# Swapping side chains on a nanobody against a DUF2007 protein

The target is a DUF2007 domain-containing protein from Actinomycetota, possibly just one domain of it.

Target sequence: MGILQKFYALISKGPPADPNQPVELIVVSGPSGPMTLATLREAGFNAVGHETYNVLSRTTTDFRILVPRHEVERASELLNTIL

Starting nanobody, numbered sequentially rather than by an antibody scheme: QVQLVESGGGLVQPGGSLRLSCAASGFTFSNYIMNWVRQPPGKGLEWVSGINQDGSVTTYADSVEGRFTIIRDNDKKMVYLQMTSLKTEDTAVYYCAKDIYFIYSGGRLEVKIPSEGQGTQVTVSS

Here is the predicted structure of the unmutated complex.
């Protein structure tokens, strides 16, 4: 099980929460964002994404991808196979 | 005003044990997933372990699974990392964190923590 799957199990298996609440799945470089988002959507996930200013990475932009809480574990499994 | 204070590090021989502690203040501790991350010499941050809000779910990086145990005490606002069977590869500064970000850049997964204490040094050496 990859690191993302292990981390997001803490979110998805916790006590009651809104299963449709968007949660951050991953941040990728800005140029990689649209393709990563398209891959998730083609696999059937309700993913949304947007560019954001990343003060931590010191790159020009980052791309944040969010999925509904109930999808986070399975989405992280897909990312682990393609990353 | 978030404060996370790590302690319990030290010098141990391979195969030894240590228990790290993290004292938290300035936020509603029981509302947050808590994490341990570490920074080996000359390297970036690695995620080590996490524990959900009520402690019912714990997860571990493959490199430490079976050897490390994360525990939280919401009444005392403490998180712990019990380390056993320590290896030289476990040498690092250890940080606890309430927020972490996974950033994929240049084909590599990086970990960043926006709030960090000073960390506690663990050195595993013969």
């Amino acid at each position: 099980m990859g690191i993302l799957q292990k981390f997001y199990a803490l979110i998805s298996k916790g006590p009651p929460a809104d299963p449709n609440q968007p949660v951050e799945l991953i941040v990728v470089s800005g140029p990689s964002g649209p393709m990563t988002l398209a891959t998730l959507r083609e696999a059937g996930f309700n993913a949304v994404g947007h560019e954001t200013y990343n003060v931590l990475s010191r790159t020009t932009t980052d791309f944040r991808i969010l999925v509904p809480r109930h999808e986070v574990e399975r989405a992280s499994e897909l990312l682990n196979t393609i990353l | 005003q978030v404060q996370l204070v790590e302690s319990g590090g030290g010098l141990v021989q391979p195969g030894g044990s240590l228990r790290l502690s993290c004292a938290a203040s300035g936020f509603t501790f029981s509302n947050y997933i808590m994490n341990w991350v570490r920074q080996p010499p000359g390297k970036g941050l690695e995620w080590v372990s996490g524990i959900n809000q009520d402690g019912s779910v714990t997860t571990y990086a493959d490199s430490v699974e079976g050897r490390f145990t994360i525990i939280r005490d919401n009444d005392k606002k403490m998180v712990y990392l019990q380390m056993t069977s320590l290896k030289t590869e476990d040498t690092a500064v250890y940080y606890c964190a309430k927020d972490i970000y996974f950033i994929y850049s240049g084909g590599r997964l990086e970990v960043k923590i926006p709030s960090e204490g000073q960390g506690t040094q663990v050195t595993v050496s013969s």

Nothing here is measured: every structure and outcome is a computed prediction.

## 1. Y101->H

Q: Does Y101->H, in the binder's CDR3 loop, weaken or strengthen predicted binding?

A: It strengthens it. Tyrosine rests against target L56, whereas histidine hydrogen-bonds to E24 on a target strand. A polar partner for that carboxylate plausibly explains the gain. This variant becomes the parent, the best design so far, on which new swaps are made.

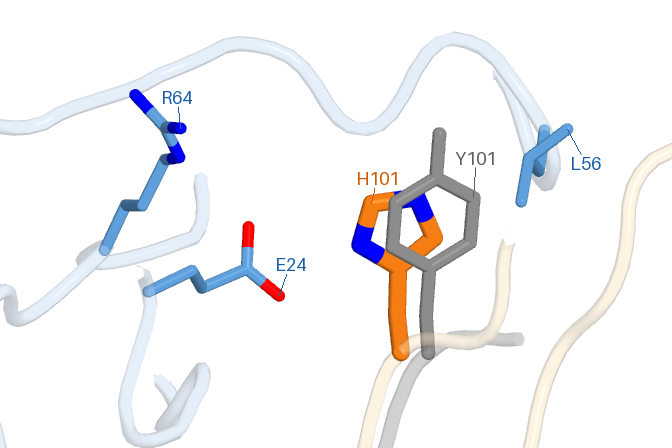
Y101->H near target E24, L56 and R64, with the old side chain gray, the new one orange and target residues blue. Each close-up shows one of several predicted models, with close polar atoms joined by dashes; the discussion ignores those that don't recur across predictions.

## 2. N35->T/Y104->K/P114->N

Q: Does N35->T/Y104->K/P114->N cost us anything?

A: No, predicted binding holds, and the parent stays. Binder T35 leans on target F7, while binder W47 loses that contact. In CDR3, K104 keeps tyrosine's contacts with target I26, V27 and L83 and adds a hydrogen bond to the L83 backbone, so its long aliphatic stem may stand in for the ring. Binder position 114 has no lasting contact either way.

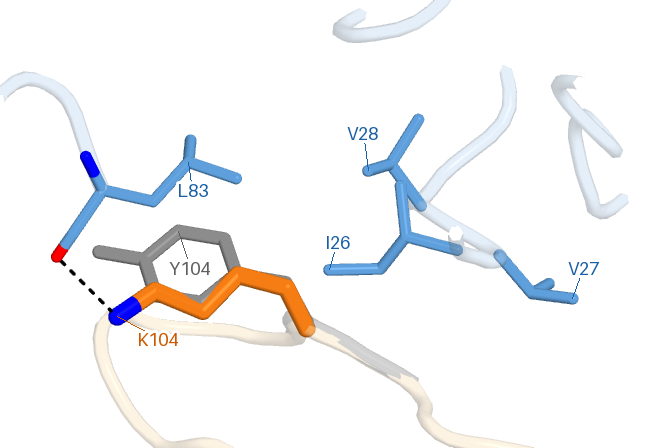
Y104->K beside target I26, V27, V28 and L83.

## 3. T58->L

Q: Which way does T58->L, in CDR2, shift affinity?

A: Neither way; predicted affinity is about unchanged, so we keep the parent. Both side chains only graze target L10, which presumably leaves the extra hydrophobic surface unused.

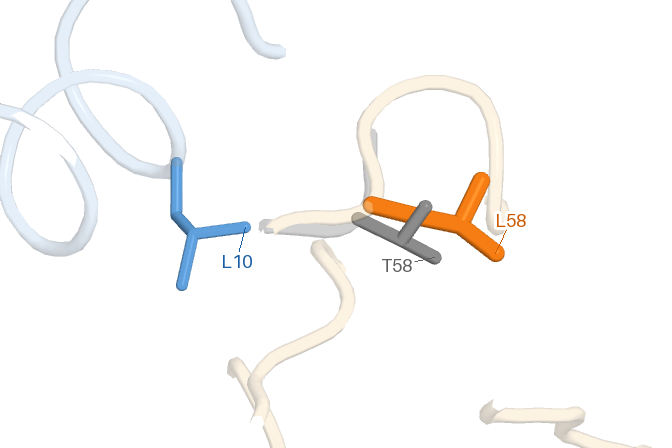
T58->L near target L10.

## 4. N35->W

Q: Does the N35->W variant gain or lose affinity relative to the parent?

A: It is predicted to lose affinity. The asparagine, just past CDR1, hardly reaches F7 and L10 on the target helix. Tryptophan presses on both, and binder N52 gains contact with target P15. Added contacts do not explain a loss, though the large ring may crowd the helix.

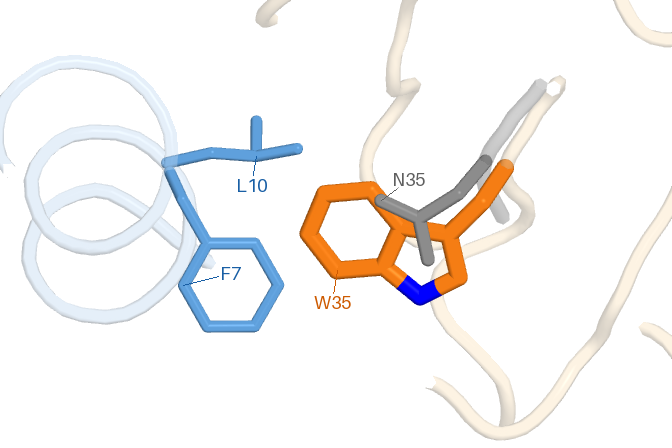
N35->W with target F7 and L10.

## 5. T59->W/Y104->I

Q: Is the effect of T59->W/Y104->I on affinity positive, negative or null?

A: Negative, in the model. Binder T59, just past CDR2, touches target K6 and L10 and hydrogen-bonds to the K6 backbone. Tryptophan gives up that bond and additionally reaches target A9, while binder W47 loses target F7. Binder I104 keeps tyrosine's contacts and adds a backbone bond to target S29. Bulk at 59 may be responsible, but neither swap is tested alone.

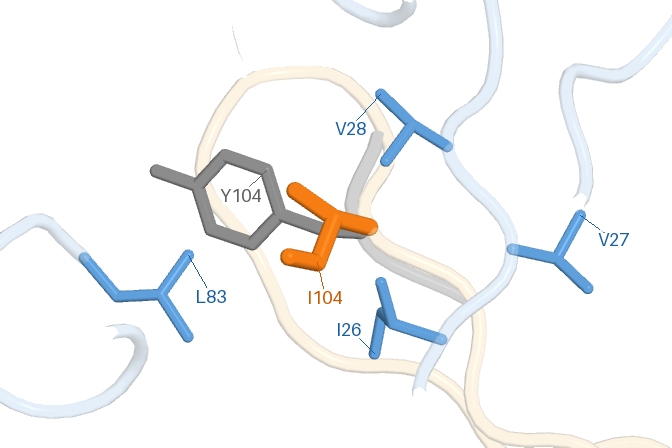
Y104->I beside target I26, V27, V28 and L83.

## 6. D54->V

Q: Does D54->V, in CDR2, weaken or strengthen binding?

A: Neither; computed binding is steady, and the parent remains. Valine settles against target loop residue P15, which aspartate only brushes, and binder H101 fits more closely against target E24. Neither contact brings an evident benefit.

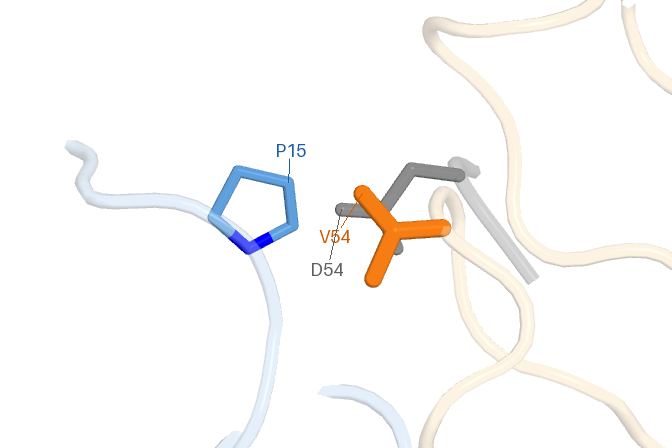
D54->V next to target P15.

## 7. N35->F/T59->E

Q: Is there a price for N35->F/T59->E?

A: Yes, predicted binding falls. Binder F35 presses on target F7 and L10, as tryptophan does. Binder E59 lies along target K6, A9 and L10 without threonine's hydrogen bond. Crowding at 35 would fit variant 4, although the glutamate may also contribute.

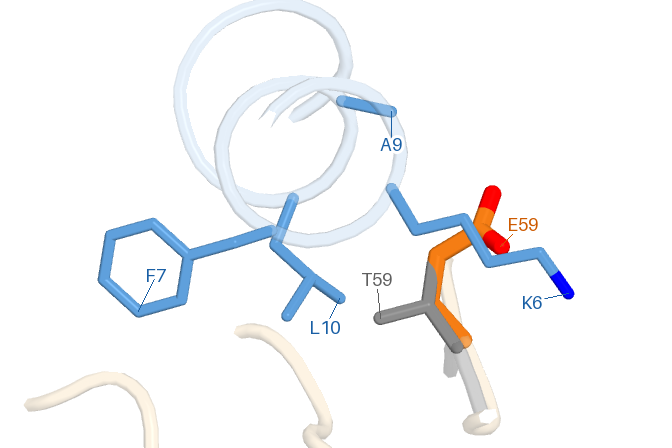
T59->E with target K6, F7, A9 and L10.

## 8. N35->E/G50->H/T59->V

Q: In which direction does N35->E/G50->H/T59->V move affinity?

A: Sharply downward, by prediction. The model cannot place this binder reliably, so its new contacts are unknown. In the parent, all three positions lie near target L10. A charge at 35 or a ring replacing glycine may suit that nonpolar spot poorly, and valine lacks threonine's hydroxyl, but we cannot separate these effects.

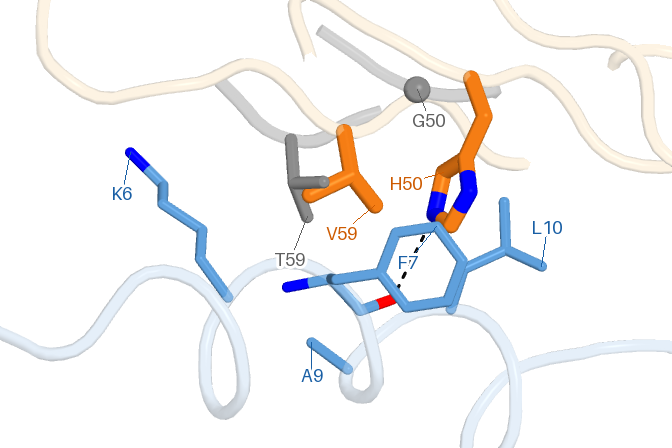
T59->V and G50->H with target K6, F7, A9 and L10.

## 9. N52->D/T58->Y/I100->W

Q: Compared with the parent, does N52->D/T58->Y/I100->W gain or lose affinity?

A: It loses a great deal of predicted affinity, and no dependable complex emerges. The parent's N52 and T58 only skim the target, while its CDR3 residue I100 sits against target F7. Tryptophan might overfill that space, though the other swaps could share the blame.

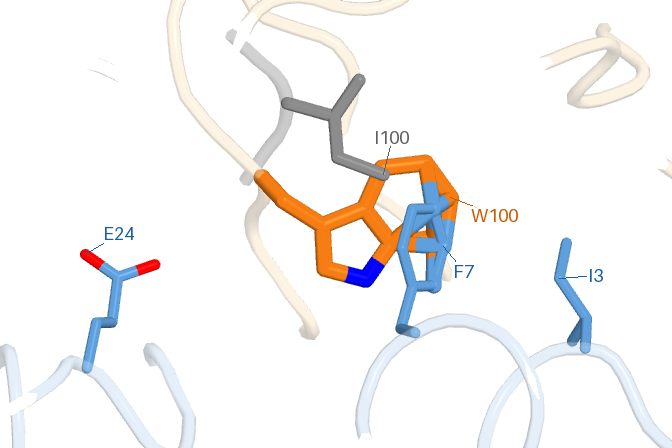
I100->W with target I3, F7 and E24.

## 10. I100->V

Q: Is the effect of I100->V positive, negative or null?

A: Null, as modelled, and the parent keeps isoleucine. Valine is one carbon smaller yet still meets target F7, suggesting that a modest branched side chain is enough here.

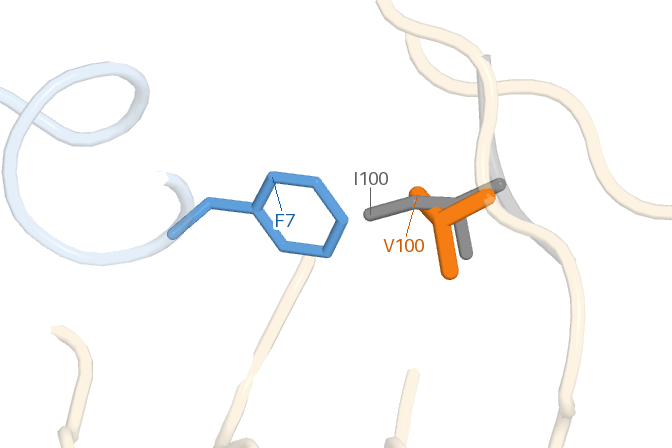
I100->V against target F7.

## 11. T58->D/T59->Q

Q: Does T58->D/T59->Q weaken or strengthen binding?

A: It strengthens predicted binding, and both swaps enter the parent. Binder D58 still only grazes target L10. Binder Q59 trades the hydrogen bond to target K6 for contact spanning K6, A9 and L10, and binder H101 draws against target E24. That lost bond is evidently dispensable. Yet W59 and E59 reach the same three residues in losing variants, so these contacts alone do not explain the gain, and neither swap earns sole credit.

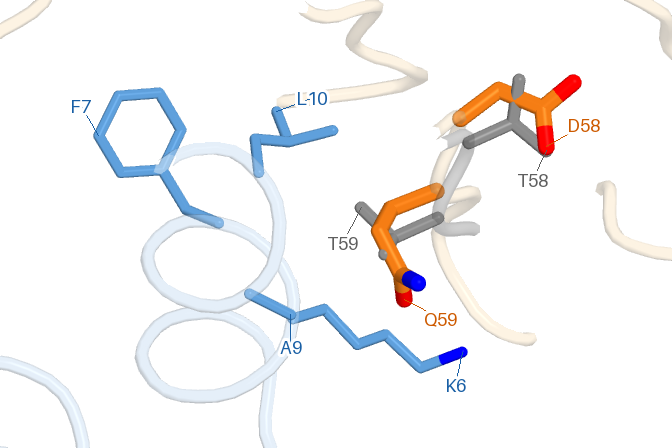
T59->Q and T58->D with target K6, F7, A9 and L10.

## 12. H101->K/F102->K/P114->D

Q: Does H101->K/F102->K/P114->D cost us any binding?

A: Yes, the predicted loss is large, with no trustworthy bound structure. In the parent, H101 engages target E24 and L56, and P114 has no stable contact. Binder F102 nestles among target I3, L4 and F7 while its backbone bonds to target V27. Putting a charge into that hydrophobic cluster is a likely cause, though not an isolated one.

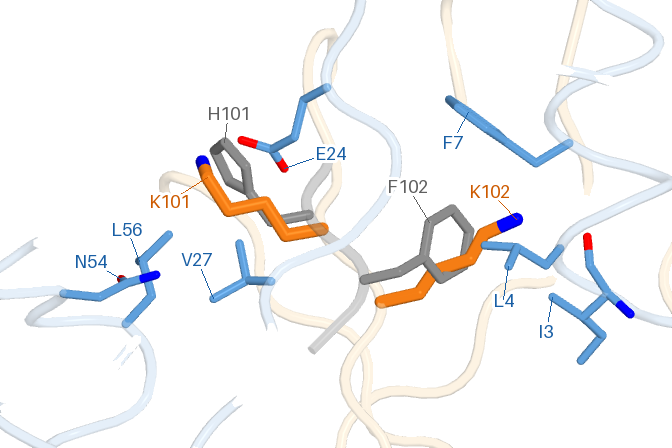
F102->K and H101->K laid onto the parent's pose, near target I3, L4, F7, E24, V27 and L56.

## 13. K112->R/I113->V

Q: Which way does K112->R/I113->V, late in CDR3, shift affinity?

A: Downward; affinity is expected to drop. Arginine keeps lysine's contact with target L56 and adds a hydrogen bond to its backbone, while binder position 113 has no steady partner before or after. Meanwhile, binder Y104 loses its backbone bond to target S29, hinting that the loop shifts unfavorably.

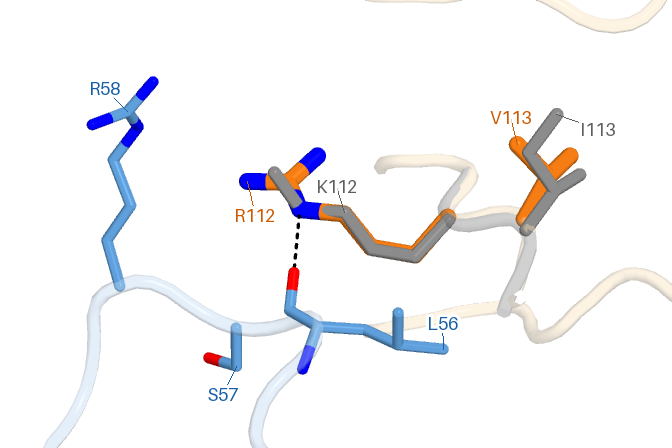
K112->R and I113->V with target L56, S57 and R58.

## 14. N52->S/Y104->L/K112->R

Q: Does the N52->S/Y104->L/K112->R variant gain or lose affinity?

A: It gains predicted affinity and becomes the parent. Binder S52, like asparagine, only brushes target L10, G14 and P15. Binder L104 preserves the nonpolar contacts with target I26 and L83 and the backbone bonds to V27 and S29. Binder R112 now scarcely reaches target L56, and binder H101 sits less snugly on target E24. The contacts offer no clear reason for the improvement, which belongs to the three swaps together.

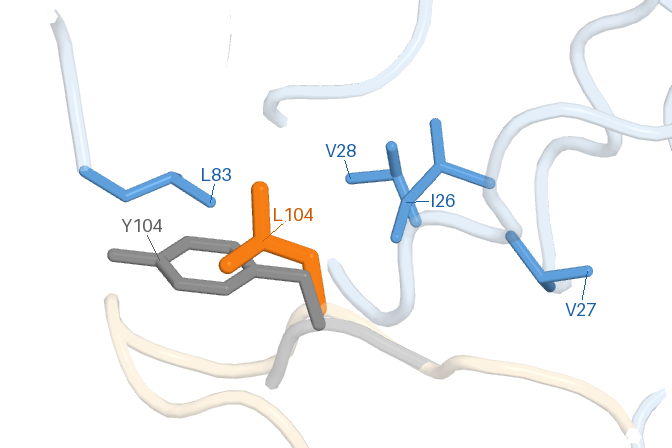
Y104->L beside target I26, V27, V28 and L83.

## 15. F102->M/R112->S

Q: Is the effect of F102->M/R112->S positive, negative or null?

A: Strongly negative, by prediction. Methionine retains target L4, F7 and the V27 backbone bond but loses I3. Serine hydrogen-bonds to the backbone of target V55, and binder H101 gains contact with target E24 and V55. However, binder I103 comes away from target V27, and binder L104 loses its bond to target S29. The pair seems to loosen CDR3's hold on both helix and strand.

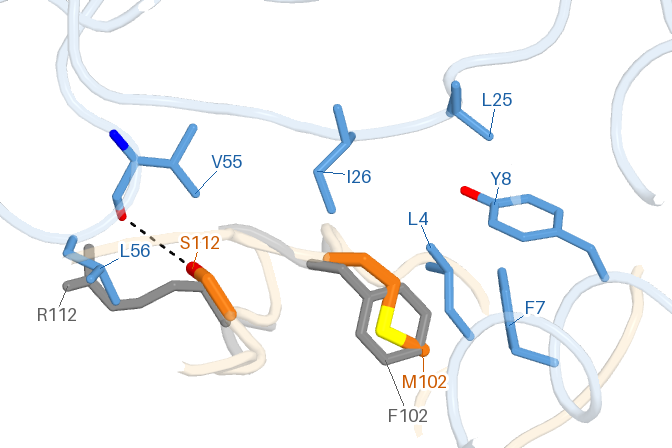
F102->M and R112->S with target L4, F7, Y8, V55 and L56.

## 16. F102->L

Q: Does F102->L alone weaken or strengthen binding?

A: It weakens modelled binding. Leucine keeps target F7 and the V27 backbone bond and picks up Y8, but lets go of I3 and L4. Being hydrophobic is apparently insufficient; the broad phenyl ring probably spans this cluster better.

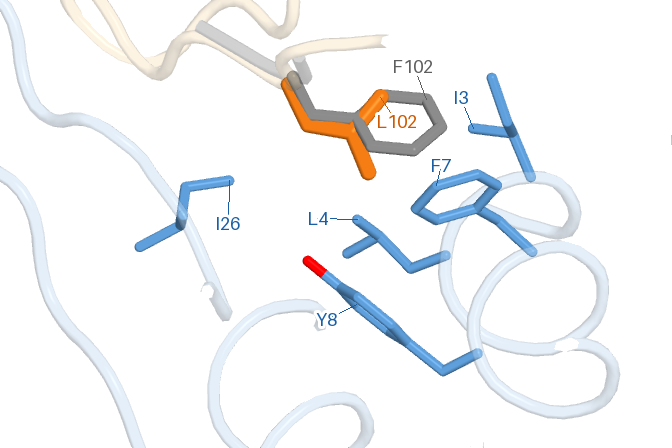
F102->L among target I3, L4, F7, Y8 and I26.

## 17. S56->R

Q: Does S56->R, in CDR2, cost us anything?

A: No, predicted binding holds, and the parent is unchanged. Serine lightly touches target G14 and P15, and arginine finds no lasting partner, probably because it faces solvent.

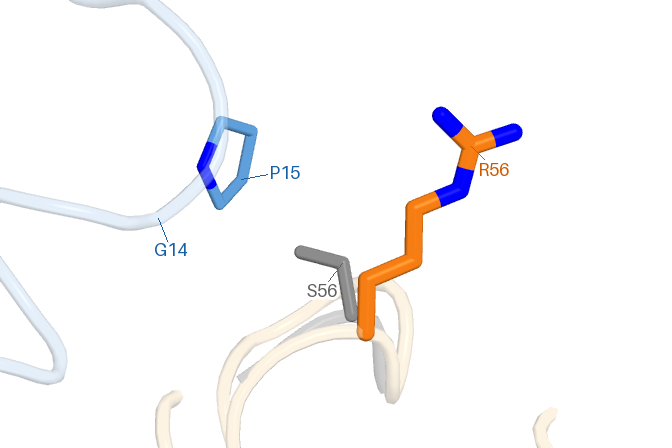
S56->R near target G14 and P15.

## What the target wants

The best design is variant 14, which carries N52->S/T58->D/T59->Q/Y101->H/Y104->L/K112->R. It is predicted to bind far better than the starting nanobody, with a confidently modelled interface.

Final sequence: QVQLVESGGGLVQPGGSLRLSCAASGFTFSNYIMNWVRQPPGKGLEWVSGISQDGSVDQYADSVEGRFTIIRDNDKKMVYLQMTSLKTEDTAVYYCAKDIHFILSGGRLEVRIPSEGQGTQVTVSS

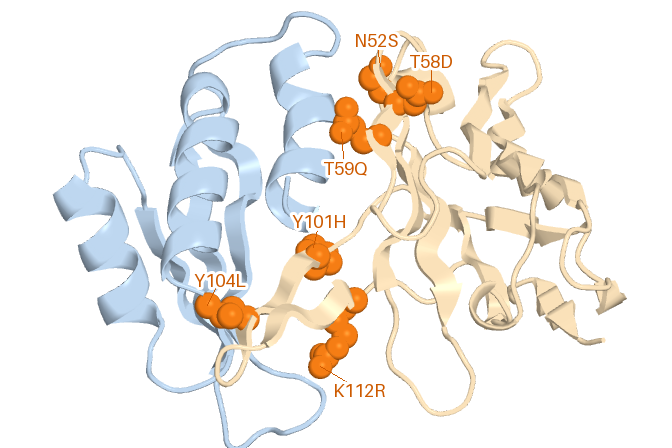
The final complex, with the target pale blue, the binder pale orange and side chains that differ from the start as orange spheres.

The predictions favor nonpolar cover for the target helix at I3, L4, F7, L10 and I11, supplied by binder I33, W47, V57, I100, F102 and L109. Phenylalanine does best of the residues tried at 102, while isoleucine or valine serves at 100. Target K6 takes salt bridges from binder D62 and E65 and a hydrogen bond from the Y60 backbone. Alongside it, binder Q59 is favored in combination with D58.

Along the target strand, the models favor histidine at binder 101 to hydrogen-bond with E24, and backbone pairing of binder 102 and 104 with target V27 and S29. The side chain at 104 appears more forgiving, since tyrosine, lysine and leucine all cover target I26 and L83.

The predictions argue against an aromatic ring at binder 35 and against replacing F102. They also disfavor the combinations that bring charge or bulk to positions 35, 50 and 100, close to the helix. Single swaps at the peripheral positions 54, 56 and 58 change little, and an added contact is no guarantee of better predicted binding.